# Reading a Binder Surface on a DUF669 Domain-Containing Protein

The binder covers a mixed surface of the target. Strands offer aromatic and greasy side chains beside serines and charged groups, a helix adds a phenylalanine, and nearby loops bring small alanines, lysines and an acidic stretch. The target is a DUF669 domain-containing protein, and the binder is a 67-residue minibinder.

Target sequence: MKNVNWGSVEESNFERVVPGGYICIISSVMDEEVKEYLKIEYDIAEGPLKDYYKNLYASKAFWGGSFIRSYKEAALGFFKSFLVALEKSNGNFRADAFNNEPQKLKRLLIGLVLGEEEYKANDGSIKKRLYVAEVRSVDSIRKGDYKVPELKKYQGNTKNETASSSGFHPIDESVEDEELPF

Starting binder sequence: QLSVRDLREKLYQFLESFEKKGISESQFYRFFREIDEANSVEELIRLYRRMVRELGLPFDEGIFRRQ

The predicted pose of the binder on its target:
């Protein structure tokens, strides 16, 4: 083994966004009108991970911080709660003045609770991704008034996912053919 | 056979039927995202099976029928 001056070698330090509560800023809003939702891109606005997604994008051309808010009928309550959280977080924004103008959301602060979930990647492997579990006011994040969800494990075993169902039980792991009734 | 587009819309409608049944915000948006991300009929069927399992509901083959 060659001589290495360990005192001159820097320890690799890679800070990553992990599950937790974050004070964020909305960087982009895209209105997917056909699907009736807003796609919202965000960045970390405060703390040691400030500008995390901006820096990641500069190096990898990939913006990893996003979530959606649906304005389909069934989701209007969740959408309203999002607007109220924005109002509580920004003195220059009112939920009742939103006027269905998505660009008004750009540059607003918001609290986000990030969780982690497993998913099946295209190659069949089980991988993890961050997701926005809850939207909160900035004040709620500062006070720690939130719970970080436990890792959501992937429940559909790959063996079960490859079979068609004829007599298949939804909760069983058996491999069976599935035939569409159409 | 239903198209990917048609089945995706049926799954959105199915998800919408649970607004008043106590589905959590995170569960709702997780399913919503998965419906949006699916790219095949097979993926959408597997997703429907998982949705009914997580929600404790029976599998209803009728959702896959044209009409």
């Amino acid at each position: 083994m060659k001589n290495v001056n360990w005192g001159s070698v820097e320890e690799s330090n890679f800070e990553r966004v992990v599950p937790g509560g974050y004070i964020c800023i909305i960087s982009s809003v895209m209105d997917e009108e056909v699907k009736e939702y807003l796609k919202i891109e965000y960045d970390i606005a405060e703390g040691p991970l400030k500008d995390y997604y901006k820096n990641l994008y500069a190096s990898k051309a990939f913006w990893g911080g996003s979530f959606i808010r649906s304005y389909k009928e069934a989701a209007l309550g969740f959408f309203k709660s999002f607007l109220v959280a924005l109002e509580k977080s920004n003195g220059n924004f009112r939920a009742d003045a939103f006027n269905n103008e998505p660009q008004k959301l750009k540059r607003l602060l918001i609290g986000l609770v990030l969780g982690e979930e497993e998913y099946k990647a295209n190659d069949g492997s089980i991988k993890k991704r961050l997701y926005v579990a809850e939207v909160r006011s900035v004040d709620s994040i500062r006070k720690g008034d939130y719970k970080v969800p436990e890792l959501k494990k992937y429940q559909g075993n790959t063996k079960n996912e490859t079979a068609s169902s004829s007599g298949f039980h939804p909760i069983d792991e058996s491999v069976e053919d599935e035939e569409l009734p159409f | 056979q239903l198209s990917v587009r048609d089945l995706r819309e049926k799954l959105y409608q199915f998800l919408e039927s649970f607004e008043k049944k106590g589905i959590s915000e995170s569960q709702f948006y997780r399913f919503f995202r998965e419906i949006d991300e699916a790219n095949s009929v097979e993926e959408l069927i597997r997703l429907y099976r998982r949705m009914v399992r997580e929600l404790g509901l029976p599998f209803d083959e009728g959702i896959f029928r044209r009409q």

Structures and outcomes alike are computed here; no laboratory measurement backs them. The starting design has no reliably predicted pose, so its contacts are unknown. Each design below changes the best design so far.

## Glu25 to Trp, Tyr29 to Glu, Asp36 to Leu, Arg53 to His

Q: The first three changes sit in binder helix 2 and the last in helix 3. How do they affect predicted binding together?

A: This design is less likely to bind, by the model, so the starting design stays the best so far. The changes swap charge for bulk at 25 and 36, and an aromatic ring for charge at 29. No dependable pose exists before or after, so the contacts cannot explain the result.

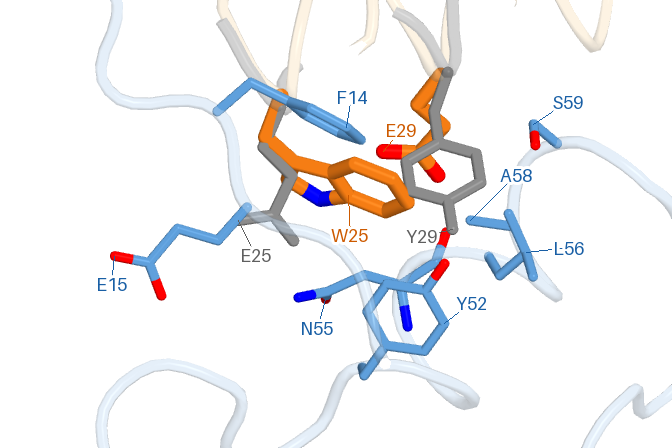
Close-up of Glu25 to Trp and Tyr29 to Glu, old side chains gray, new ones orange and target residues Phe14, Glu15, Tyr52, Asn55, Leu56, Ala58 and Ser59 blue, with the old binder laid onto the new pose. Only one of the repeated predictions is pictured each time, with dashes for its possible hydrogen bonds; the discussion ignores those that don't recur across predictions.

## Glu9 to Asp, Tyr29 to Asn, Arg50 to Lys, Arg66 to Leu

Q: These changes fall in helix 1, helix 2, helix 3 and the C-terminal loop. Do they help?

A: The design scores below the best so far in the predictions, and none of its changes is kept. Two are conservative, keeping the charge at 9 and 50, while Tyr29 loses its ring and Arg66 its charge. Again neither pose is reliable, so no single change can be blamed.

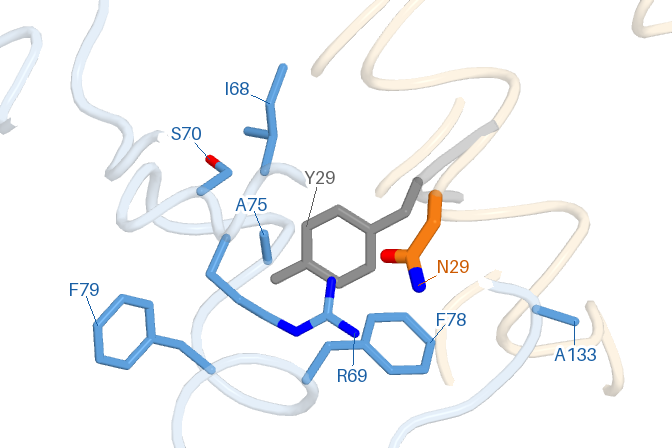
Close-up of Tyr29 to Asn near target residues Ile68, Arg69, Ser70, Ala75, Phe78, Phe79 and Ala133.

## Glu25 to Asn, Phe32 to Asn, Glu34 to Phe, Arg65 to Ala

Q: Three changes lie in helix 2 and one in the C-terminal loop. What does moving a phenylalanine from 32 to 34, among other changes, do?

A: Predicted binding is weaker, and the starting design remains the best so far. Charge disappears at 25, 34 and 65, and the aromatic ring changes place. Without a trustworthy pose on either side, the cause stays open.

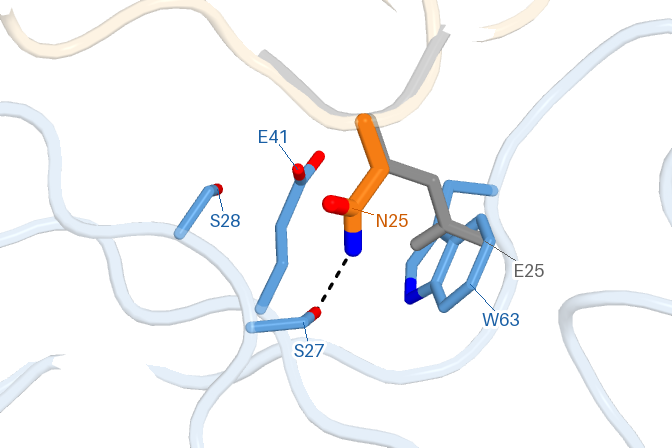
Close-up of Glu25 to Asn with target residues Ser27, Ser28, Glu41 and Trp63, the old binder laid onto the new pose.

## Tyr12 to Arg, Glu34 to Asn, Asp36 to Glu

Q: One change is in helix 1 and two are in helix 2. What does the model make of them?

A: This design is far more likely to bind, by the model, and becomes the best design so far with all three changes carried forward. A confident pose now appears. Binder Glu36 forms a salt bridge with target Lys35 and hydrogen-bonds to Tyr37, while also lying against Tyr37 and Ile68. Asn34 hydrogen-bonds to Glu117 and Arg129. Arg12 sits near Lys35, a like charge that offers no obvious gain. Opposite charges at Glu36 and Lys35 probably help, but the three changes are not separated.

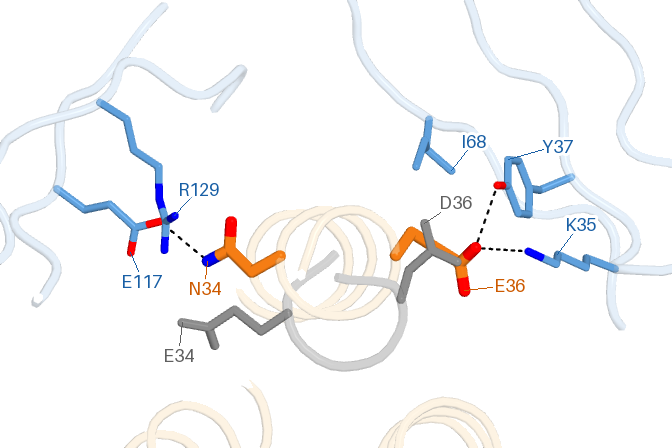
Close-up of Asp36 to Glu and Glu34 to Asn near target residues Lys35, Tyr37, Ile68, Glu117 and Arg129.

## Phe32 to Gln, Arg33 to Ala, Arg46 to Gly, Arg49 to Val

Q: Two neighbors in helix 2 and two arginines in helix 3 change. How does the design fare?

A: It is computed to be much less favorable, so the best design so far stands. Before the changes, Phe32 packs against target Tyr37, Ile68 and Ser70. Arg33 covers Ile68 and hydrogen-bonds to the backbone of Leu130. Arg46 lies along Lys120, bonding to its backbone and to Asn122, whereas Arg49 only grazes the acidic stretch. The new design has no dependable pose. Losing the ring at 32 may matter, since glutamine is polar, but the changes come as a group.

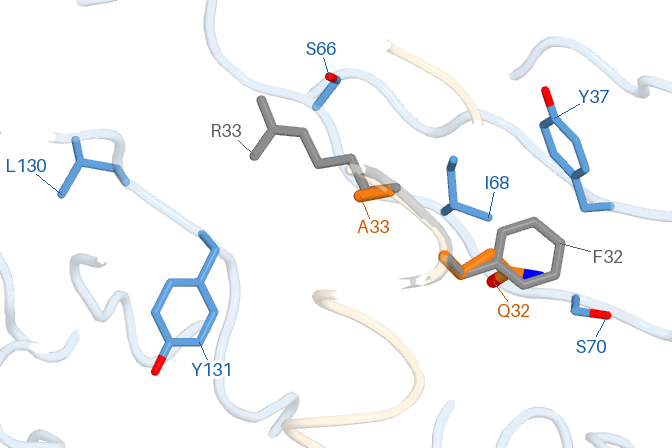
Close-up of Phe32 to Gln and Arg33 to Ala with target residues Tyr37, Ser66, Ile68, Ser70, Leu130 and Tyr131, the variant laid onto the earlier design's pose.

## Glu25 to Gln, Glu43 to Asp, Phe64 to Ile

Q: The changes sit in helix 2, helix 3 and the C-terminal loop, and each is modest in size. Does modest mean harmless?

A: Not here: predicted binding is far weaker, and nothing is carried forward. In the best design so far, Glu25 pairs with target Arg69 and rests on Phe78, Phe64 packs on Phe182, and Glu43 makes only slight contact with Asn122. The confident pose is lost. Glutamine is neutral, so it cannot keep the salt bridge, a possible contributor among the three changes.

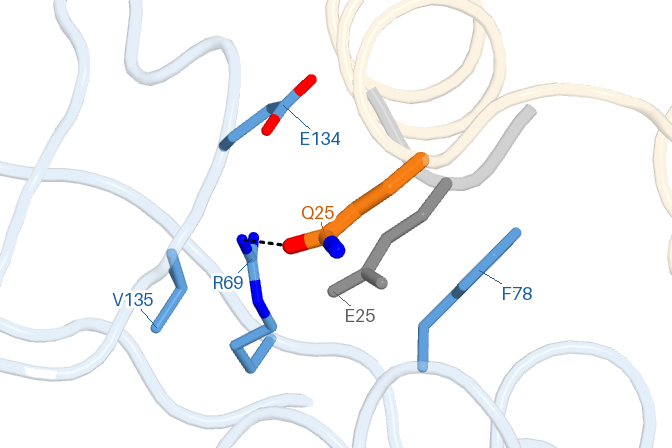
Close-up of Glu25 to Gln near target residues Arg69, Phe78, Glu134 and Val135.

## Glu19 to Ile, Ile35 to Ala

Q: One change is in the loop after helix 1, the other in helix 2. What follows?

A: The design scores above the best so far in the predictions and replaces it, keeping both changes. Glu19 touches only target Ala74, whereas Ile19 packs on Ala74, Ala75 and Phe78. Position 35 has no steady target contact in either design. A greasy side chain likely suits this greasy patch better than a charged one, though the pair is not split. Small losses occur elsewhere: Phe28 leaves Ala75 and Phe32 leaves Ser70.

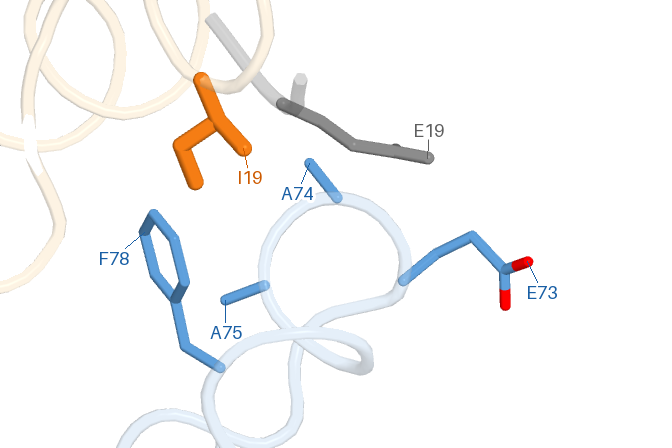
Close-up of Glu19 to Ile near target residues Glu73, Ala74, Ala75 and Phe78.

## Ile19 to Arg, Ser24 to Ala, Asn34 to Gln, Arg53 to Tyr

Q: The first two changes are in loops, the others in helices 2 and 3. How does this design compare?

A: It is far less likely to bind, by the model, and the best design so far is unchanged. Ile19 had covered Ala74, Ala75 and Phe78, Asn34 had bonded to Glu117, and Arg53 had packed on Gln155 and bonded to its backbone. Ser24 had made only a glancing contact with Phe78. The model no longer settles on a reliable pose. Placing a charge at 19, against a greasy patch, is a plausible part of the cost.

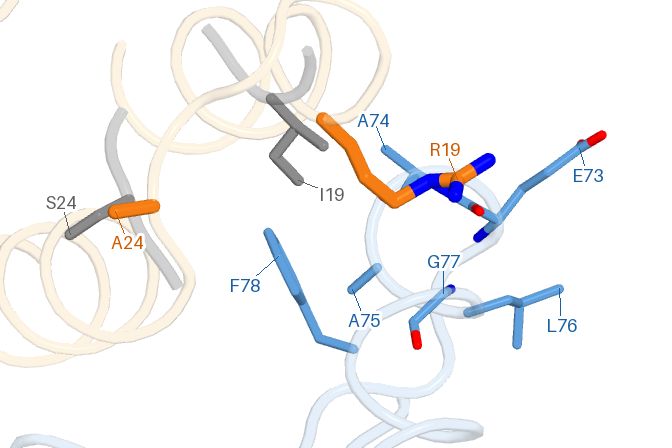
Close-up of Ile19 to Arg and Ser24 to Ala near target residues Glu73, Ala74, Ala75, Leu76, Gly77 and Phe78.

## Phe32 to Trp, Arg49 to Leu, Glu61 to Gly, Arg66 to Lys

Q: Helix 2 gets a larger aromatic ring, helix 3 trades charge for grease, and two loop residues change. Is the result better?

A: Predicted binding is weaker, so the best design so far is retained. Trp32 keeps Ile68 but exchanges Tyr37 for Lys72, and Leu49 loses the salt bridge that Arg49 made with Glu161. Positions 61 and 66 have no steady contact either way. The pose shifts: Phe28 gains Ala75, but Arg12 no longer packs on Lys35. The bulkier ring may fit less well, although the lost salt bridge could count too.

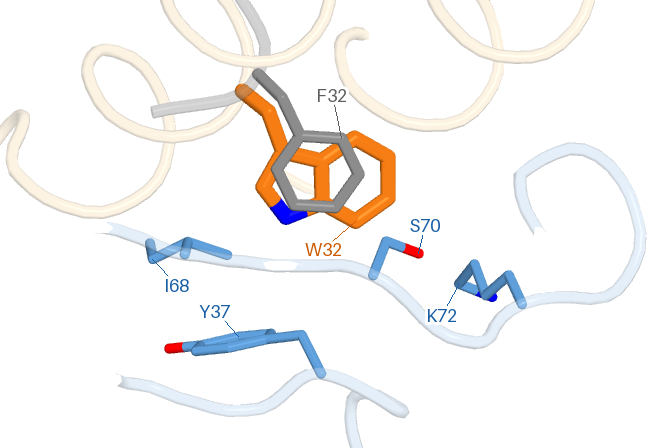
Close-up of Phe32 to Trp near target residues Tyr37, Ile68, Ser70 and Lys72.

## Gln1 to Arg, Ser3 to Phe, Phe28 to Ser, Arg33 to Asn

Q: Two changes are at the N-terminal end and two in helix 2. What do they do together?

A: The design is computed to be much less favorable and is not carried forward. Residues 1 and 3 had no steady target contact. Phe28 had packed on Phe78, while Arg33 had lain on Ile68 and bonded to Ser66, including its backbone. The confident pose is gone. Serine is too small and polar to replace the Phe28 packing, a likely but unisolated cause.

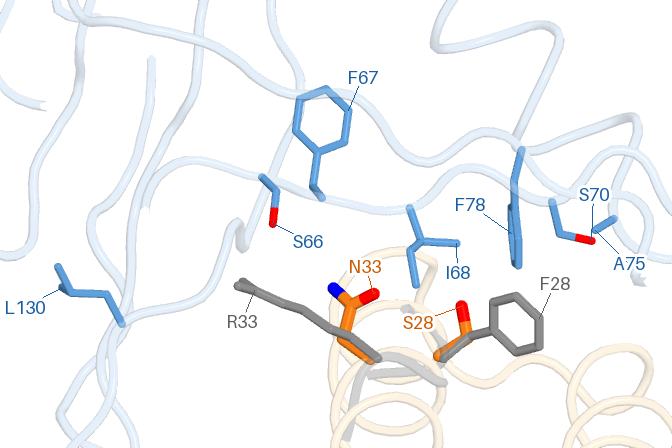
Close-up of Arg33 to Asn and Phe28 to Ser with target residues Ser66, Phe67, Ile68, Ser70, Ala75, Phe78 and Leu130, the variant laid onto the earlier design's pose.

## Glu16 to Arg, Phe59 to Tyr

Q: Helix 1 reverses a charge, and a loop phenylalanine gains a hydroxyl. Does either matter?

A: Predicted binding is essentially unchanged, and the best design so far stays. Glu16 makes a salt bridge with target Lys72; Arg16 still packs there despite its like charge. Position 59 has no steady contact. The pose shifts, and Arg12 loses its packing on Lys35 and Arg33 its bond to Ser66. The contacts alone would suggest a cost, so they do not explain the tie.

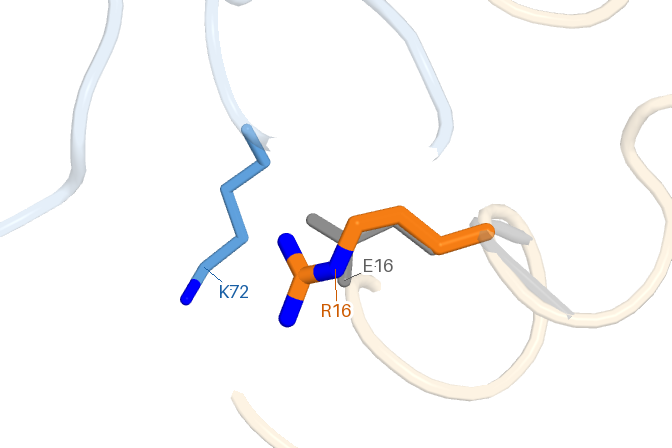
Close-up of Glu16 to Arg near target residue Lys72.

## Glu9 to Gln, Glu16 to Leu, Phe59 to Ile, Glu61 to Gln

Q: Two changes are in helix 1 and two in the loop near the end. Do they move the prediction?

A: Hardly: the design scores level with the best so far, which is kept. Leu16 still packs on Lys72 but gives up the salt bridge. Glu9 made only a faint contact with Lys72, and positions 59 and 61 made no steady one. As the pose shifts, Arg46 gains Glu173 and Tyr29 loses Ser70. Perhaps the salt bridge at 16 adds little, since packing survives without it.

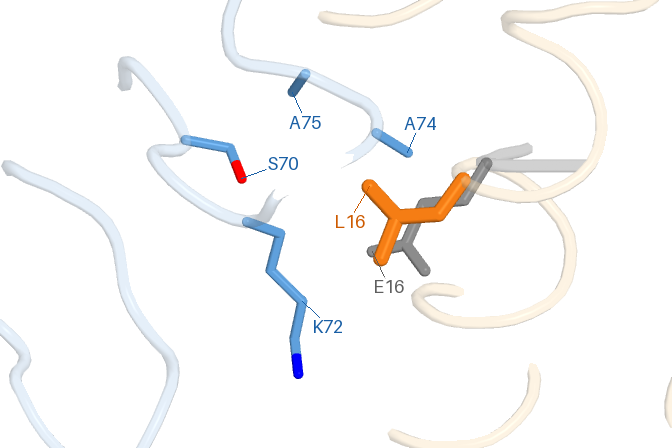
Close-up of Glu16 to Leu near target residues Ser70, Lys72, Ala74 and Ala75.

## Glu16 to Tyr, Arg33 to Phe, Val41 to Leu, Ile45 to Thr

Q: Helix 1 and helix 2 each receive an aromatic ring, and helix 3 has two changes. What is the outcome?

A: This design is more likely to bind, by the model, and becomes the best design so far with all four changes. Tyr16 hydrogen-bonds to Ser70 and packs on Ser70, Lys72, Ala74 and Ala75, a broader contact than Glu16 had. Phe33 gives up the bonds to Ser66 but packs on Ser66, Phe67 and Ile68. Positions 41 and 45 have no steady target contact. Glu37 gains a salt bridge with Lys39, while Glu25 loses Arg69, Tyr29 loses Ser70 and Arg50 loses the Lys153 backbone. The added aromatic packing probably outweighs these losses.

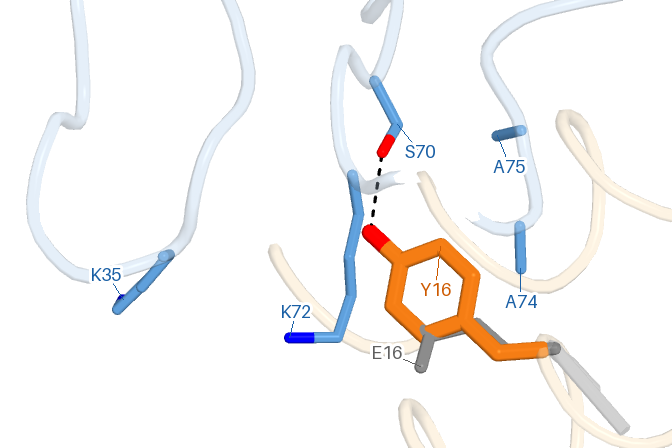
Close-up of Glu16 to Tyr near target residues Lys35, Ser70, Lys72, Ala74 and Ala75.

## Arg12 to Ile, Tyr16 to Arg, Glu43 to Leu

Q: Two changes are in helix 1 and one in helix 3. How does the model respond?

A: Predicted binding is far weaker, and the best design so far remains. The binder adopts a different pose. Arg16 keeps only Ala74 of Tyr16's contacts, Ile12 grazes Ala74 instead of packing on Lys35, and Leu43 loses Leu180. Arginine has no aromatic ring to replace the tyrosine's, which may contribute, but all three changes act at once.

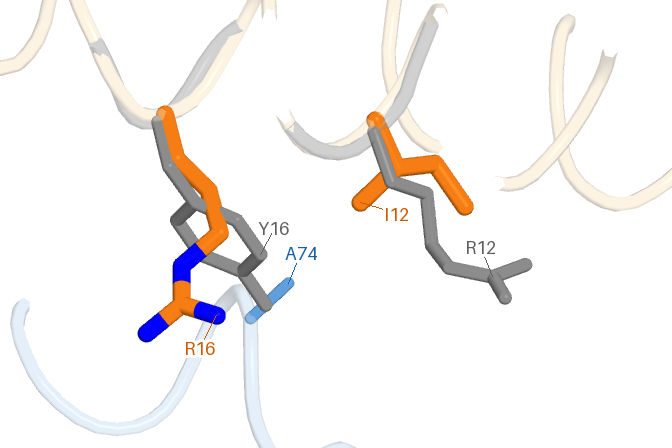
Close-up of Tyr16 to Arg and Arg12 to Ile with target residue Ala74, the old binder laid onto the new pose.

## Phe33 to Tyr, Arg46 to Glu

Q: Helix 2 gains a hydroxyl and helix 3 reverses a charge. Is there a difference?

A: Almost none: the design scores about the same in the predictions, and the best so far is not replaced. Tyr33 keeps Phe33's packing and adds a hydrogen bond to Ser66. Glu46 trades packing on Lys120 for packing and a hydrogen bond at Tyr154, and Arg50 regains the Lys153 backbone. These extra contacts bring no clear predicted gain, and nothing in the modelled interface shows why.

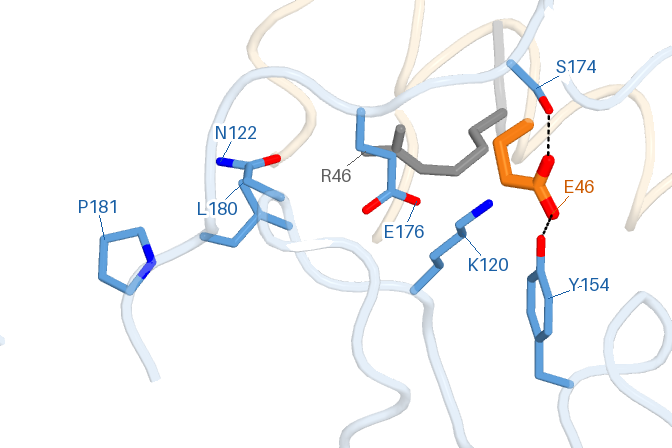
Close-up of Arg46 to Glu near target residues Lys120, Asn122, Tyr154, Ser174, Glu176, Leu180 and Pro181.

## Glu25 to Leu, Arg30 to Gln, Glu36 to Lys, Glu43 to Leu

Q: Three charged residues in helix 2 and one in helix 3 change. What becomes of the design?

A: It is computed to be far less favorable, and none of the changes is kept. Arg30 had a salt bridge with Glu117 and packed on Glu117, Tyr131 and Lys152. Glu36 had paired with Lys35, and Glu25 and Glu43 had packed on Phe78 and Leu180. No trustworthy pose survives. Lys36 would put like charge where Glu36 met Lys35, a likely part of the cost.

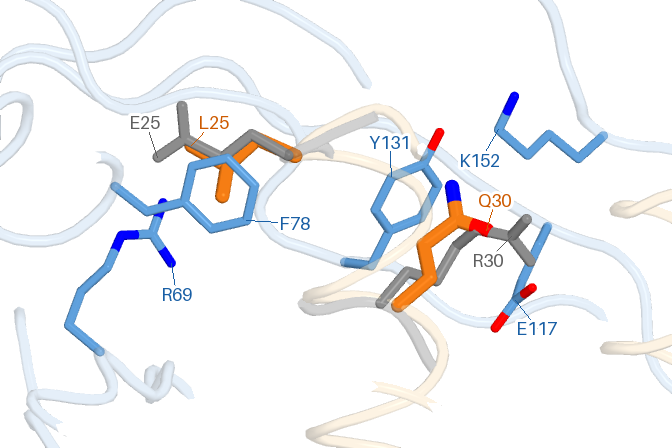
Close-up of Arg30 to Gln and Glu25 to Leu with target residues Arg69, Phe78, Glu117, Tyr131 and Lys152, the variant laid onto the earlier design's pose.

## The best design overall

The best overall is the design that brought in Tyr16 and Phe33, on top of the earlier Arg12, Ile19, Asn34, Ala35 and Glu36. It is far more likely to bind than the start, by the model.

Final binder sequence: QLSVRDLREKLRQFLYSFIKKGISESQFYRFFFNAEEANSLEELTRLYRRMVRELGLPFDEGIFRRQ

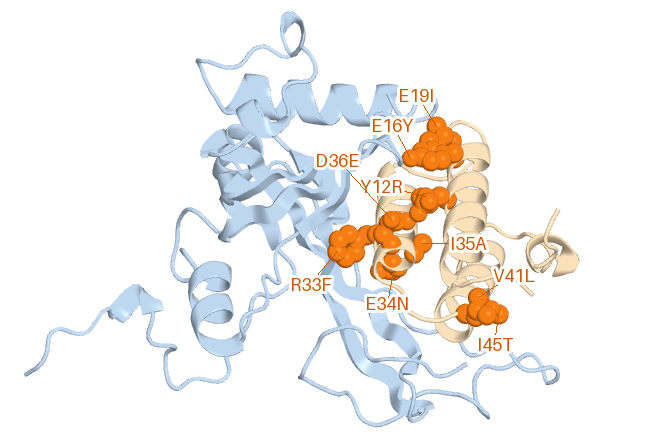
The whole final complex, target pale blue and binder pale orange, with side chains that differ from the start as orange spheres.

## What this target wants from a binder

The predictions favor a helix 2 that presents aromatic rings to the target's strands and Phe78. Phe28, Tyr29, Phe32 and Phe33 do this in the best design. Polar replacements at 28, 29 and 32 all came in designs that fell, and so did the larger Trp32, always alongside other changes. At 33, phenylalanine and tyrosine look interchangeable.

Around these rings, charge should match its partner. Glu36 suits Lys35, and Arg30 suits Glu117; designs that lost them scored lower. Glu25 is worth keeping, since every replacement tried came in a weaker design, though never alone. Asn34 adds a polar contact with Glu117.

Near Ala74, Ala75 and Phe78, the predictions favor a greasy residue at 19 and disfavor charge. Position 16 does best with tyrosine, while glutamate, arginine and leucine performed alike in the earlier background. Position 46 tolerates arginine or glutamate.

What to avoid, then, is polar substitution among the helix 2 rings, a positive charge facing Lys35 from position 36, and charge at 19. Because most changes were tried in groups, these are leads to test one at a time.